The target was a DUF7660 domain-containing protein from Pseudomonadota.

Target sequence: MDLEQRLQQVNDEQSFLDFVQTLLDDRRQLQHRDSWQNHSIEDFLDGAQAWAEATGMGATQGLAQASPWRRFAVFLYCGKIYE

Starting nanobody, numbered sequentially along the chain: EVQLVESGGGLVQAGGSLRLFCAASGFTFGDRSMAWLRQAPGKRREWVADIVRNGRTRYADSVKDRFTISRDNAKNTVSLQMNSLKPEDTAIYFCARRSPGIGVIDPGEVEAYDYWGQGTQVTVSS

Here is the predicted structure of the unmutated complex.
């Protein structure tokens, strides 16, 4: 199951932790390196934080009524991709 | 409300230079990636350059080494320095703000941007 499919399944603690494991595995795989926009811990956290500020923690992106677990997972995903 | 206002366009001879400016308001500028696109008469809008939140830049092959995009987060502005201008650079130039969506979208696609300025005309005479 790919990372984005796993993200769409997040709605509780266990599915969040499954997503986090998938994100970690994604970081470890060389073939996924070019898909990461942020490569340091600092840039990862900055990217996630900037996305959260830009979107109201995803509220403007359809997440206003979503499980907090899904919103947290999207936050971490944006640490990978938000540039 | 979000506003993007371009300025600095005009008529210039081939080989000359122009600097375009985009004044942004109505959002937290430092959190957003910005771009310049252009549209020549009778042609599709094309991506020219972008600058991400942390200052990393990318350029279309057609303008690489001649154009420089920069941003000033204190003044909420994006600039495009255009050197060695060619008649082929004649177009309306648009400032655009990248969408904060979680999908990967080609910077050449209109859907990559959620706000556009009105544009500023650049005309390069031979």
């Amino acid at each position: 199951m790919d990372l984005e499919q796993r993200l769409q399944q997040v709605n509780d603690e266990q599915s969040f932790l499954d997503f986090v494991q998938t994100l970690l595995d994604d970081r470890r795989q060389l073939q996924h390196r070019d898909s990461w926009q942020n490569h340091s811990i600092e840039d990862f956290l900055d990217g996630a934080q900037a996305w959260a500020e830009a979107t109201g923690m995803g509220a403007t992106q359809g997440l206003a009524q979503a499980s907090p677990w899904r919103r947290f997972a999207v936050f971490l995903y944006c640490g990978k991709i938000y540039e | 409300e979000v506003q993007l206002v371009e300025s600095g366009g005009g008529l210039v001879q081939a080989g000359g230079s122009l600097r375009l400016f985009c004044a942004a308001s109505g959002f937290t500028f430092g959190d957003r990636s910005m771009a310049w696109l252009r549209q020549a008469p009778g042609k599709r809008r094309e991506w020219v350059a972008d600058i991400v939140r942390n200052g990393r830049t990318r350029y279309a092959d057609s303008v690489k080494d001649r154009f420089t995009i920069s941003r000033d987060n204190a003044k909420n502005t994006v600039s495009l320095q255009m050197n060695s201008l060619k008649p082929e650079d004649t177009a309306i130039y648009f400032c655009a703000r990248r969408s904060p969506g979680i999908g990967v979208i080609d910077p050449g696609e209109v859907e990559a941007y959620d706000y556009w300025g009105q544009g500023t005309q650049v005309t390069v005479s031979s």

All structures and binding outcomes described here were predicted by computation rather than measured.

In the first trial, the p.Arg53Leu variant's predicted grip on the target was far looser than that of the starting design, which served as the reference. In the binder's CDR2, Arg53 had formed a salt bridge with target Asp46, rested against Ala50, Tyr82 and Glu83, and hydrogen-bonded to the backbone of the last two. Leucine is shorter and uncharged, and its side chain cannot donate a hydrogen bond. The variant could not be placed reliably on the target, so the loss of these interactions was only an inferred cause.

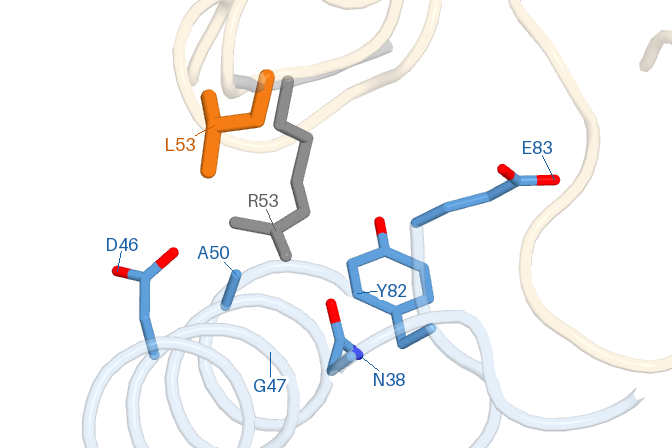
The p.Arg53Leu swap, overlaid on the reference pose, with the old side chain in gray, the new one in orange and target residues including Asp46, Tyr82 and Glu83 in blue. These views use one predicted model apiece and draw its polar contacts as dashes; only those that persist from model to model count as bonds in the text.

With p.Arg32Ser and p.Ile102Val together, the modelled interaction was essentially undisturbed. In CDR1, binder Arg32 had only grazed target Ala54 and Tyr82, and serine grazed Tyr82 alone. In CDR3, valine lay against target Tyr77 as isoleucine had. Binder Pro100 gained a backbone hydrogen bond to target Trp51 and contact with Tyr82, but there was no net advantage, and neither swap was kept.

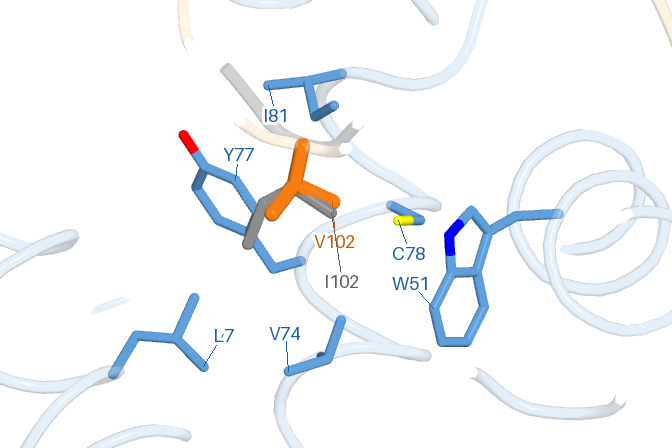
The p.Ile102Val swap among target Trp51, Val74, Tyr77 and Ile81.

The verdict on p.Arg56Phe was greatly reduced predicted binding. Binder Arg56, in CDR2, had paired with the carboxylate of target Glu83. A phenyl ring offers that group no opposite charge, which plausibly contributed, although the variant gave no dependable pose to inspect. The starting design remained the reference.

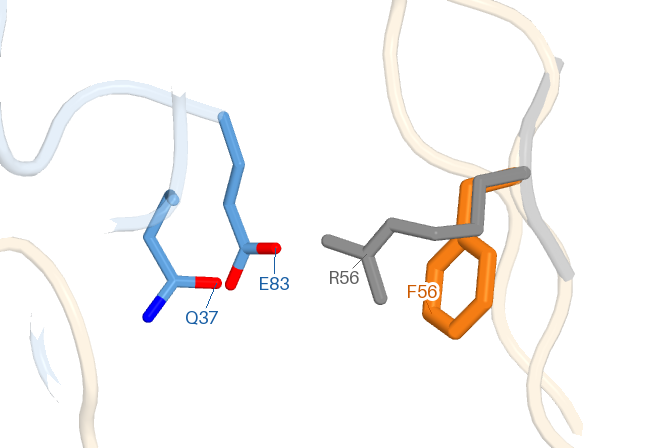
The p.Arg56Phe swap, overlaid on the reference pose, beside target Gln37 and Glu83.

The p.Arg32Val mutant looked like an improvement in the prediction and became the new reference. Valine, like arginine before it, only brushed target Ala54 and Tyr82. The contacts changed in CDR3, where binder Pro100 gained a backbone hydrogen bond to target Trp51 and settled against Ala54 and Tyr82. A nonpolar residue at position 32 may have helped seat the neighbouring loop. However, the serine-containing variant had made the same gains, except at Ala54, without benefit, so they were at best a partial explanation.

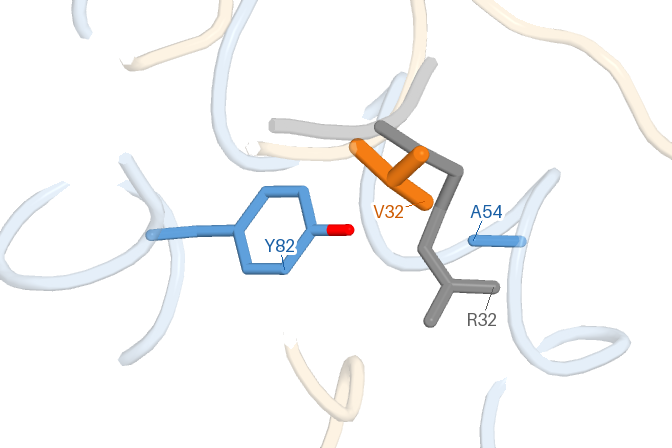
The p.Arg32Val swap beside target Ala54 and Tyr82.

Benchmarked against this reference, the variant with p.Arg53Tyr and p.Arg58Glu ranked far lower for predicted binding and was dropped. These CDR2 arginines had formed salt bridges with target Asp46 and Glu83, respectively. Tyrosine removed the first positive charge, and glutamate reversed the second. A poor electrostatic match seemed likely, but the variant's placement was uncertain and the effects of the swaps could not be separated.

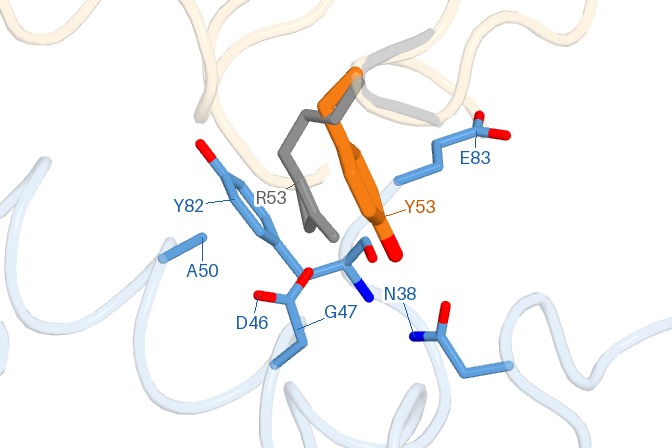
The p.Arg53Tyr swap, overlaid on the reference pose, near target Asp46, Ala50, Tyr82 and Glu83.

The next trial examined p.Arg98Lys and p.Pro100Asn, both in CDR3. Predicted binding was sharply diminished, and the pair was discarded. Binder Arg98 had formed a salt bridge with target Glu83, while Pro100 had fitted against target Ala54, Thr55 and Tyr82 and hydrogen-bonded to Trp51. Lysine keeps the charge but lacks arginine's broad hydrogen-bonding group, and asparagine replaces a rigid ring with a flexible, polar side chain. Either could have mattered, and no trustworthy pose emerged to distinguish them.

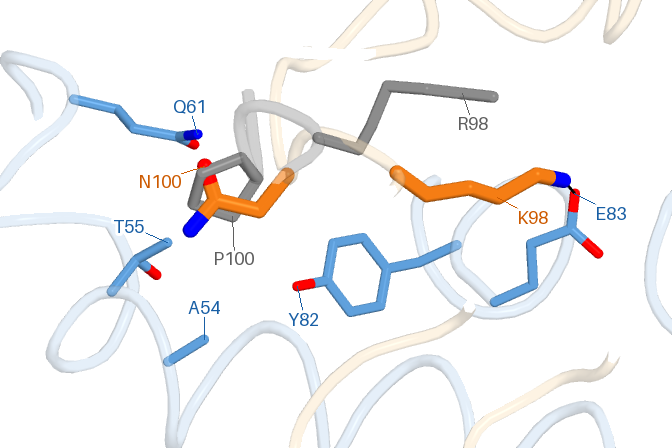
The p.Pro100Asn and p.Arg98Lys swaps with target Ala54, Thr55, Tyr82 and Glu83.

With p.Val32Thr and p.Gly101Leu, the computed grip was looser than before, so the reference stood. Threonine resembles valine in shape but carries a hydroxyl, and it lost the faint contact with target Ala54. Binder Pro100 also ceased to rest on that alanine. In CDR3, Leu101 merely skimmed target Gln61, as glycine had. Added polarity at position 32 or reduced backbone freedom at 101 might have unsettled the loops.

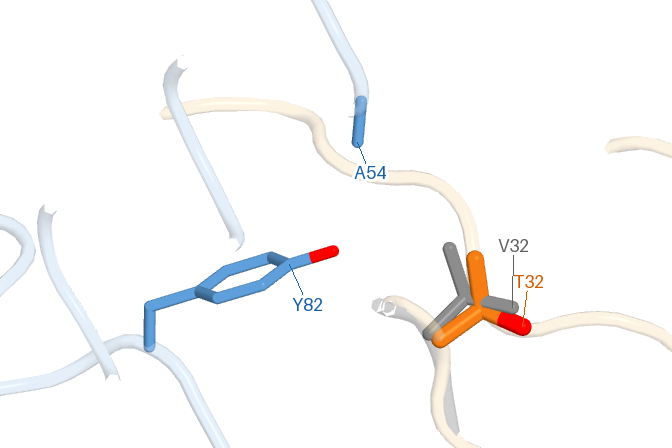
The p.Val32Thr swap beside target Ala54 and Tyr82.

Due to p.Asp31Thr and p.Val32Phe, the predicted interaction was greatly reinforced, and both CDR1 swaps entered the reference. Binder Asp31 had held a negative charge close to target Glu53. Threonine removed that charge, kept the contacts with target Ala50 and Glu53 and the backbone hydrogen bond to Tyr82, and also reached Ala54. Phenylalanine pressed against Ala54, which valine had scarcely met. Elsewhere, binder Gly101 gained a backbone hydrogen bond to target Gln61, while Pro100 lost its contact with Ala54. Relief of repulsion and fuller nonpolar packing were both reasonable explanations, but neither swap was tested alone.

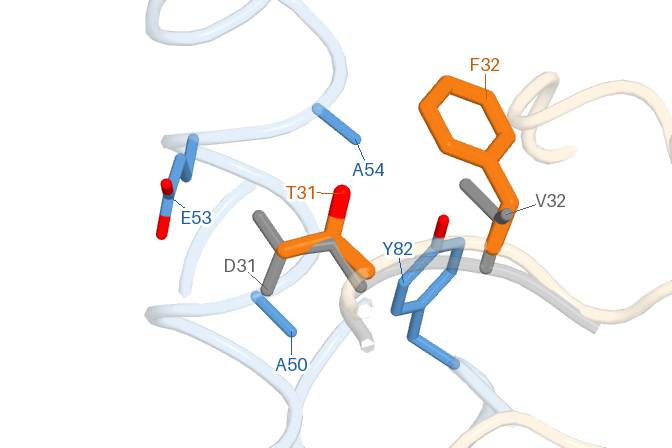
The p.Asp31Thr and p.Val32Phe swaps with target Ala50, Glu53, Ala54 and Tyr82.

The verdict on p.Val52Gly with p.Glu109Gly was reduced binding in the prediction, and neither was retained. In CDR2, binder Val52 had leaned on target Glu83, which glycine could hardly reach. Position 109 in CDR3 had no lasting target contact with either residue. Binder Pro100 also lost its packing against target Tyr82. The missing valine side chain offered the most direct explanation, though the new glycines may also have loosened their loops.

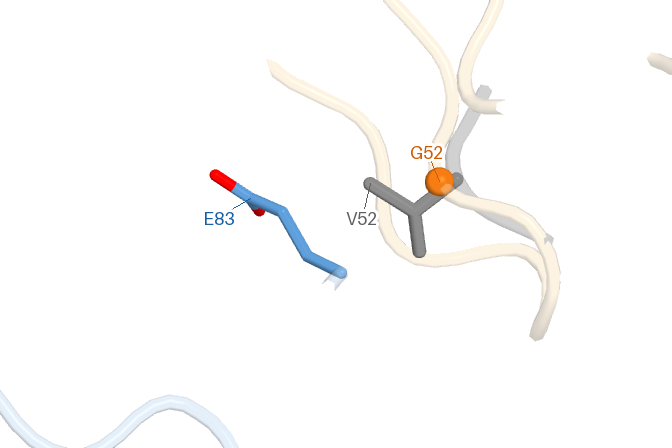
The p.Val52Gly swap next to target Glu83.

The p.Ser33Phe mutant looked like a large step backward in predicted binding and was set aside. Binder Ser33, in CDR1, had hydrogen-bonded to the backbone of target Glu83. Phenylalanine lay against Glu83 without that bond, and the salt bridge from binder Arg98 disappeared as well. The position appeared to suit a small hydrogen-bond donor that left room for neighbouring side chains.

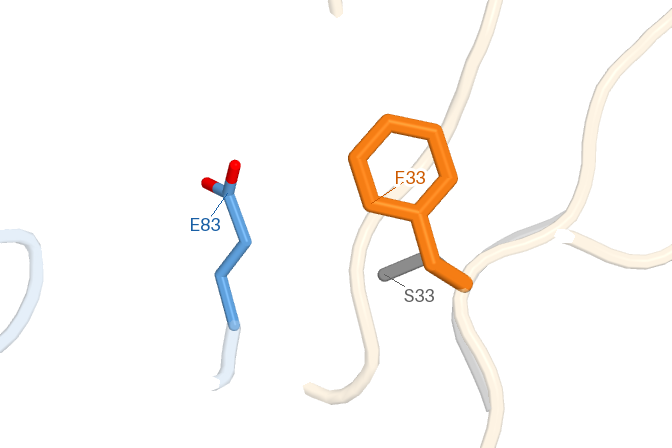
The p.Ser33Phe swap next to target Glu83.

Compared with the reference, the variant carrying p.Arg98Gly and p.Gly101Ile ranked far lower for computed binding and was rejected. Binder position 98 lost its salt bridge to target Glu83, and position 101 lost its backbone hydrogen bond to target Gln61. The disruption spread: binder Ser33 and Arg58 lost their bonds to Glu83, and Pro100 lost its bond to target Trp51. This suggested that the polar contacts depended on one another, without showing which swap had disturbed them more.

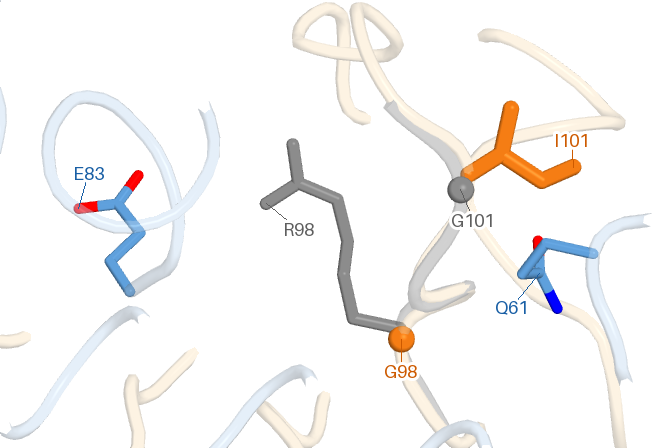
The p.Gly101Ile and p.Arg98Gly swaps with target Gln61 and Glu83.

Next came p.Thr28Tyr and p.Pro100Leu. Modelled binding was severely diminished, leaving the reference unchanged. In CDR1, binder Thr28 had contacted target Glu53, while Pro100 had nestled against target Thr55 and Tyr82 with its backbone bonded to Trp51. No convincing arrangement of the new complex was found. Both variants that replaced Pro100 had now fared very poorly, consistent with its ring shaping CDR3, although each carried a second swap.

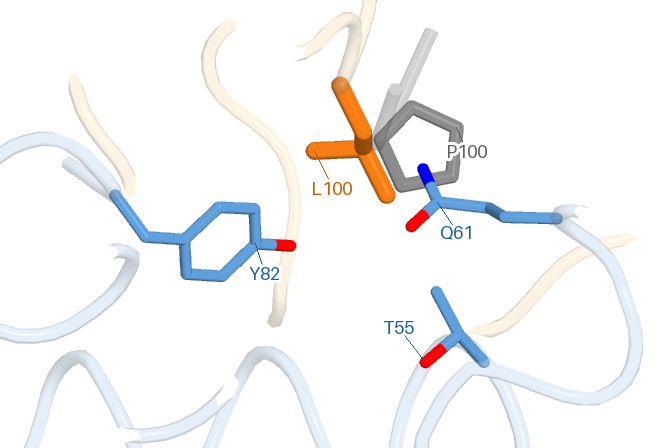
The p.Pro100Leu swap among target Thr55, Gln61 and Tyr82.

With p.Thr31Leu and p.Gly108Arg, the predicted grip was tighter than before, and this variant became the reference. Binder Leu31 retained threonine's contacts with target Ala50, Glu53 and Ala54 and its backbone hydrogen bond to Tyr82, although binder Thr28 no longer rested on Glu53. Position 108 in CDR3 made no stable contact before or after. Leucine may have covered the target's alanines more fully, and arginine may have added a distant attraction to the acidic site. The contacts did not settle the matter.

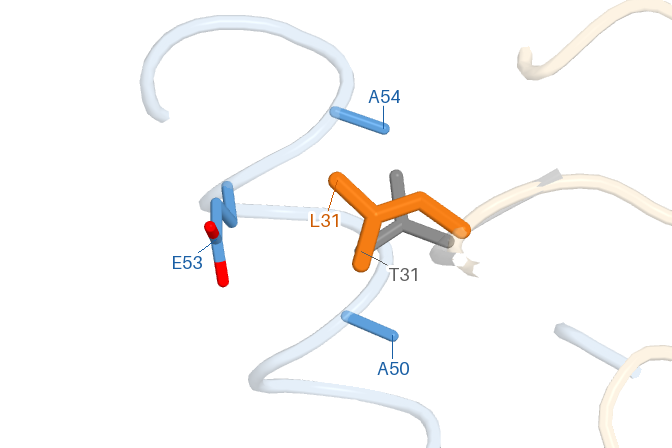
The p.Thr31Leu swap beside target Ala50, Glu53 and Ala54.

Due to p.Leu31Ser, the computed interaction was undermined, and leucine stayed. Serine kept the contact with target Ala54 and the backbone bond to Tyr82, and even added a hydrogen bond to Glu53. However, it gave up the packing against target Ala50 and Glu53, and binder Gly101 lost its bond to target Gln61. This single swap suggested that nonpolar coverage of the target helix was worth more here than an added hydrogen bond.

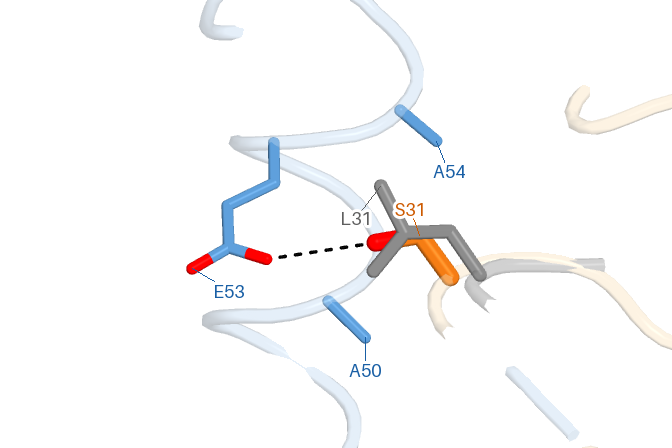
The p.Leu31Ser swap beside target Ala50, Glu53 and Ala54.

For p.Leu31His with p.Phe32Ile, the verdict was much weaker predicted binding, and the reference held. Histidine, like serine, hydrogen-bonded to target Glu53, and it still lay against Ala50 and Glu53, but no longer against Ala54. Isoleucine made only glancing contact with target Ala54 and Tyr82. Neither binder residue now covered Ala54 well, a plausible reason for the size of the decline.

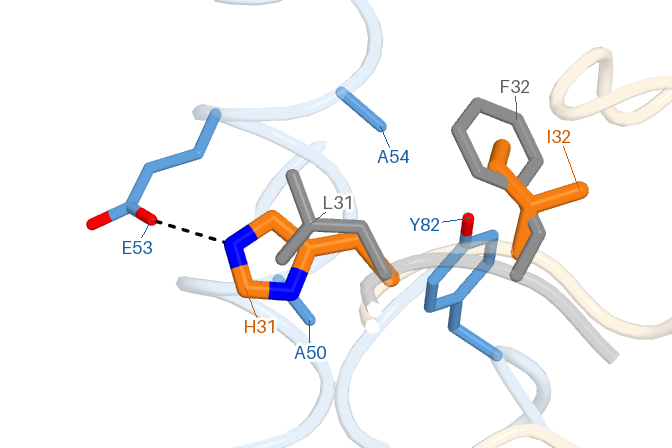
The p.Leu31His and p.Phe32Ile swaps with target Ala50, Glu53, Ala54 and Tyr82.

The mutant combining p.Ser33Glu and p.Ile102Val looked like a step backward in the prediction and was not kept. Binder Glu33 lost serine's hydrogen bond and brought a negative charge near target Glu83, and the salt bridge from binder Arg98 vanished. In this reference, binder Ile102 lay against target Val74, Tyr77 and Ile81, whereas valine reached only Tyr77. Valine's earlier appearance in a neutral pair pointed toward the glutamate as the cause, but isoleucine now had more packing to lose.

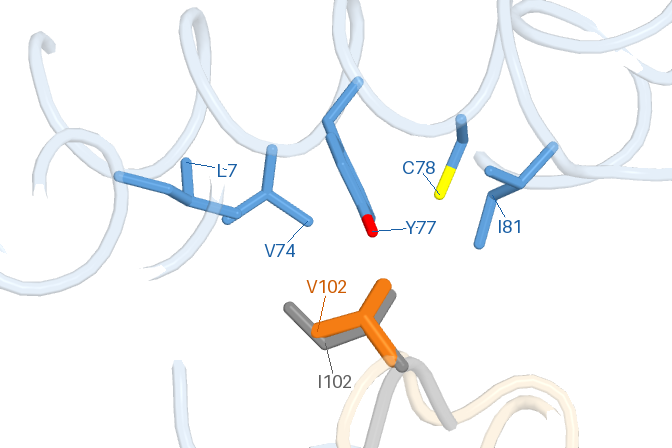
The p.Ile102Val swap among target Val74, Tyr77, Cys78 and Ile81.

Set against the reference, the variant with p.Arg56Tyr and p.Ile102Leu ranked lower for predicted binding and was passed over. Binder Tyr56 found no consistent partner to replace the salt bridge with target Glu83. Leucine kept contact with target Val74 and Tyr77 but lost Ile81. The result agreed with the earlier cost of an aromatic residue at position 56, though the altered packing could have contributed.

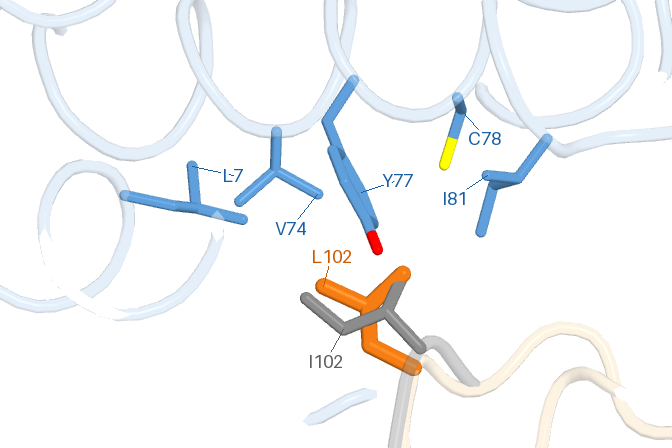
The p.Ile102Leu swap among target Val74, Tyr77, Cys78 and Ile81.

Another trial examined p.Ile102Phe alone. Predicted binding was essentially unaffected, and isoleucine was retained. The ring kept contact with target Val74 and Tyr77, lost Ile81, and reached Gln61 and Leu63 instead. This largely hydrophobic patch seemed able to accommodate a bigger side chain, with the new contacts roughly offsetting the loss.

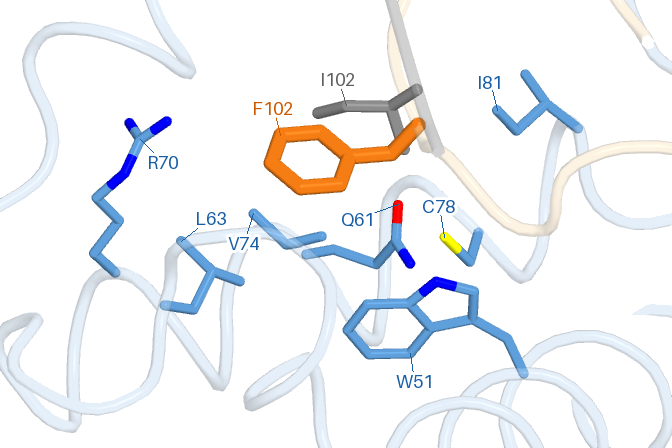
The p.Ile102Phe swap among target Gln61, Leu63, Val74 and Ile81.

With p.Arg98Ser and p.Ile105Met, the modelled grip was looser than before, and the swaps were not adopted. In CDR3, binder Arg98 had paired with target Glu83 and Ile105 had rested on target Ile81, but neither replacement maintained a contact. Binder Ile102 also exchanged its packing on target Tyr77 for Trp51. The lost charge pair, the lost hydrophobic contact or both could have accounted for the decline.

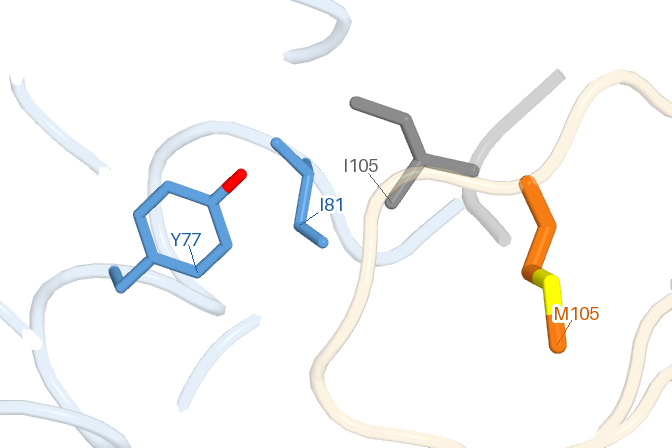
The p.Ile105Met swap beside target Tyr77 and Ile81.

The best design overall was the reference established in the thirteenth trial. It differed from the starting nanobody by p.Asp31Leu, p.Arg32Phe and p.Gly108Arg, and ranked far above it for predicted binding.

Final sequence: EVQLVESGGGLVQAGGSLRLFCAASGFTFGLFSMAWLRQAPGKRREWVADIVRNGRTRYADSVKDRFTISRDNAKNTVSLQMNSLKPEDTAIYFCARRSPGIGVIDPREVEAYDYWGQGTQVTVSS

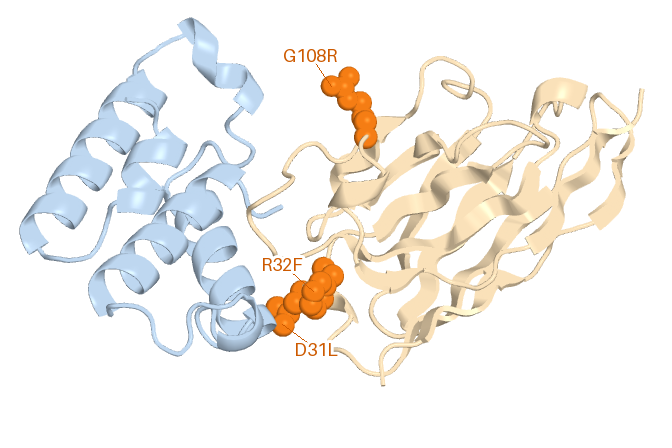
The whole final complex, with the target in pale blue, the binder in pale orange and the side chains that differ from the start as orange spheres.

The predictions favored a binder that met this target's acidic residues with positive charge: Arg53 paired with target Asp46, and Arg56, Arg58 and Arg98 gathered around the terminal Glu83. Beside that glutamate, they favored a small hydrogen-bond donor, serine, at binder position 33 and the compact packing of Val52. Along the target helix bearing Ala50, Glu53 and Ala54, they preferred substantial nonpolar side chains, with binder Leu31 and Phe32 the best combination tried. In CDR3, they favored keeping Pro100 and Gly101, whose backbones bonded to target Trp51 and Gln61, and placing hydrophobic residues against target Val74, Tyr77 and Ile81. Isoleucine or phenylalanine served at binder position 102, and isoleucine at 105. The evidence for binder positions 52, 58, 98, 100, 101 and 105 came only from paired swaps, and the separate value of Arg108 remained unknown.

The changes to avoid, according to these predictions, were replacing the salt-bridging arginines, placing acidic side chains near target Glu53 or Glu83, adding bulk at binder positions 33 or 101, and trading nonpolar coverage of target Ala50 and Ala54 for a side-chain hydrogen bond.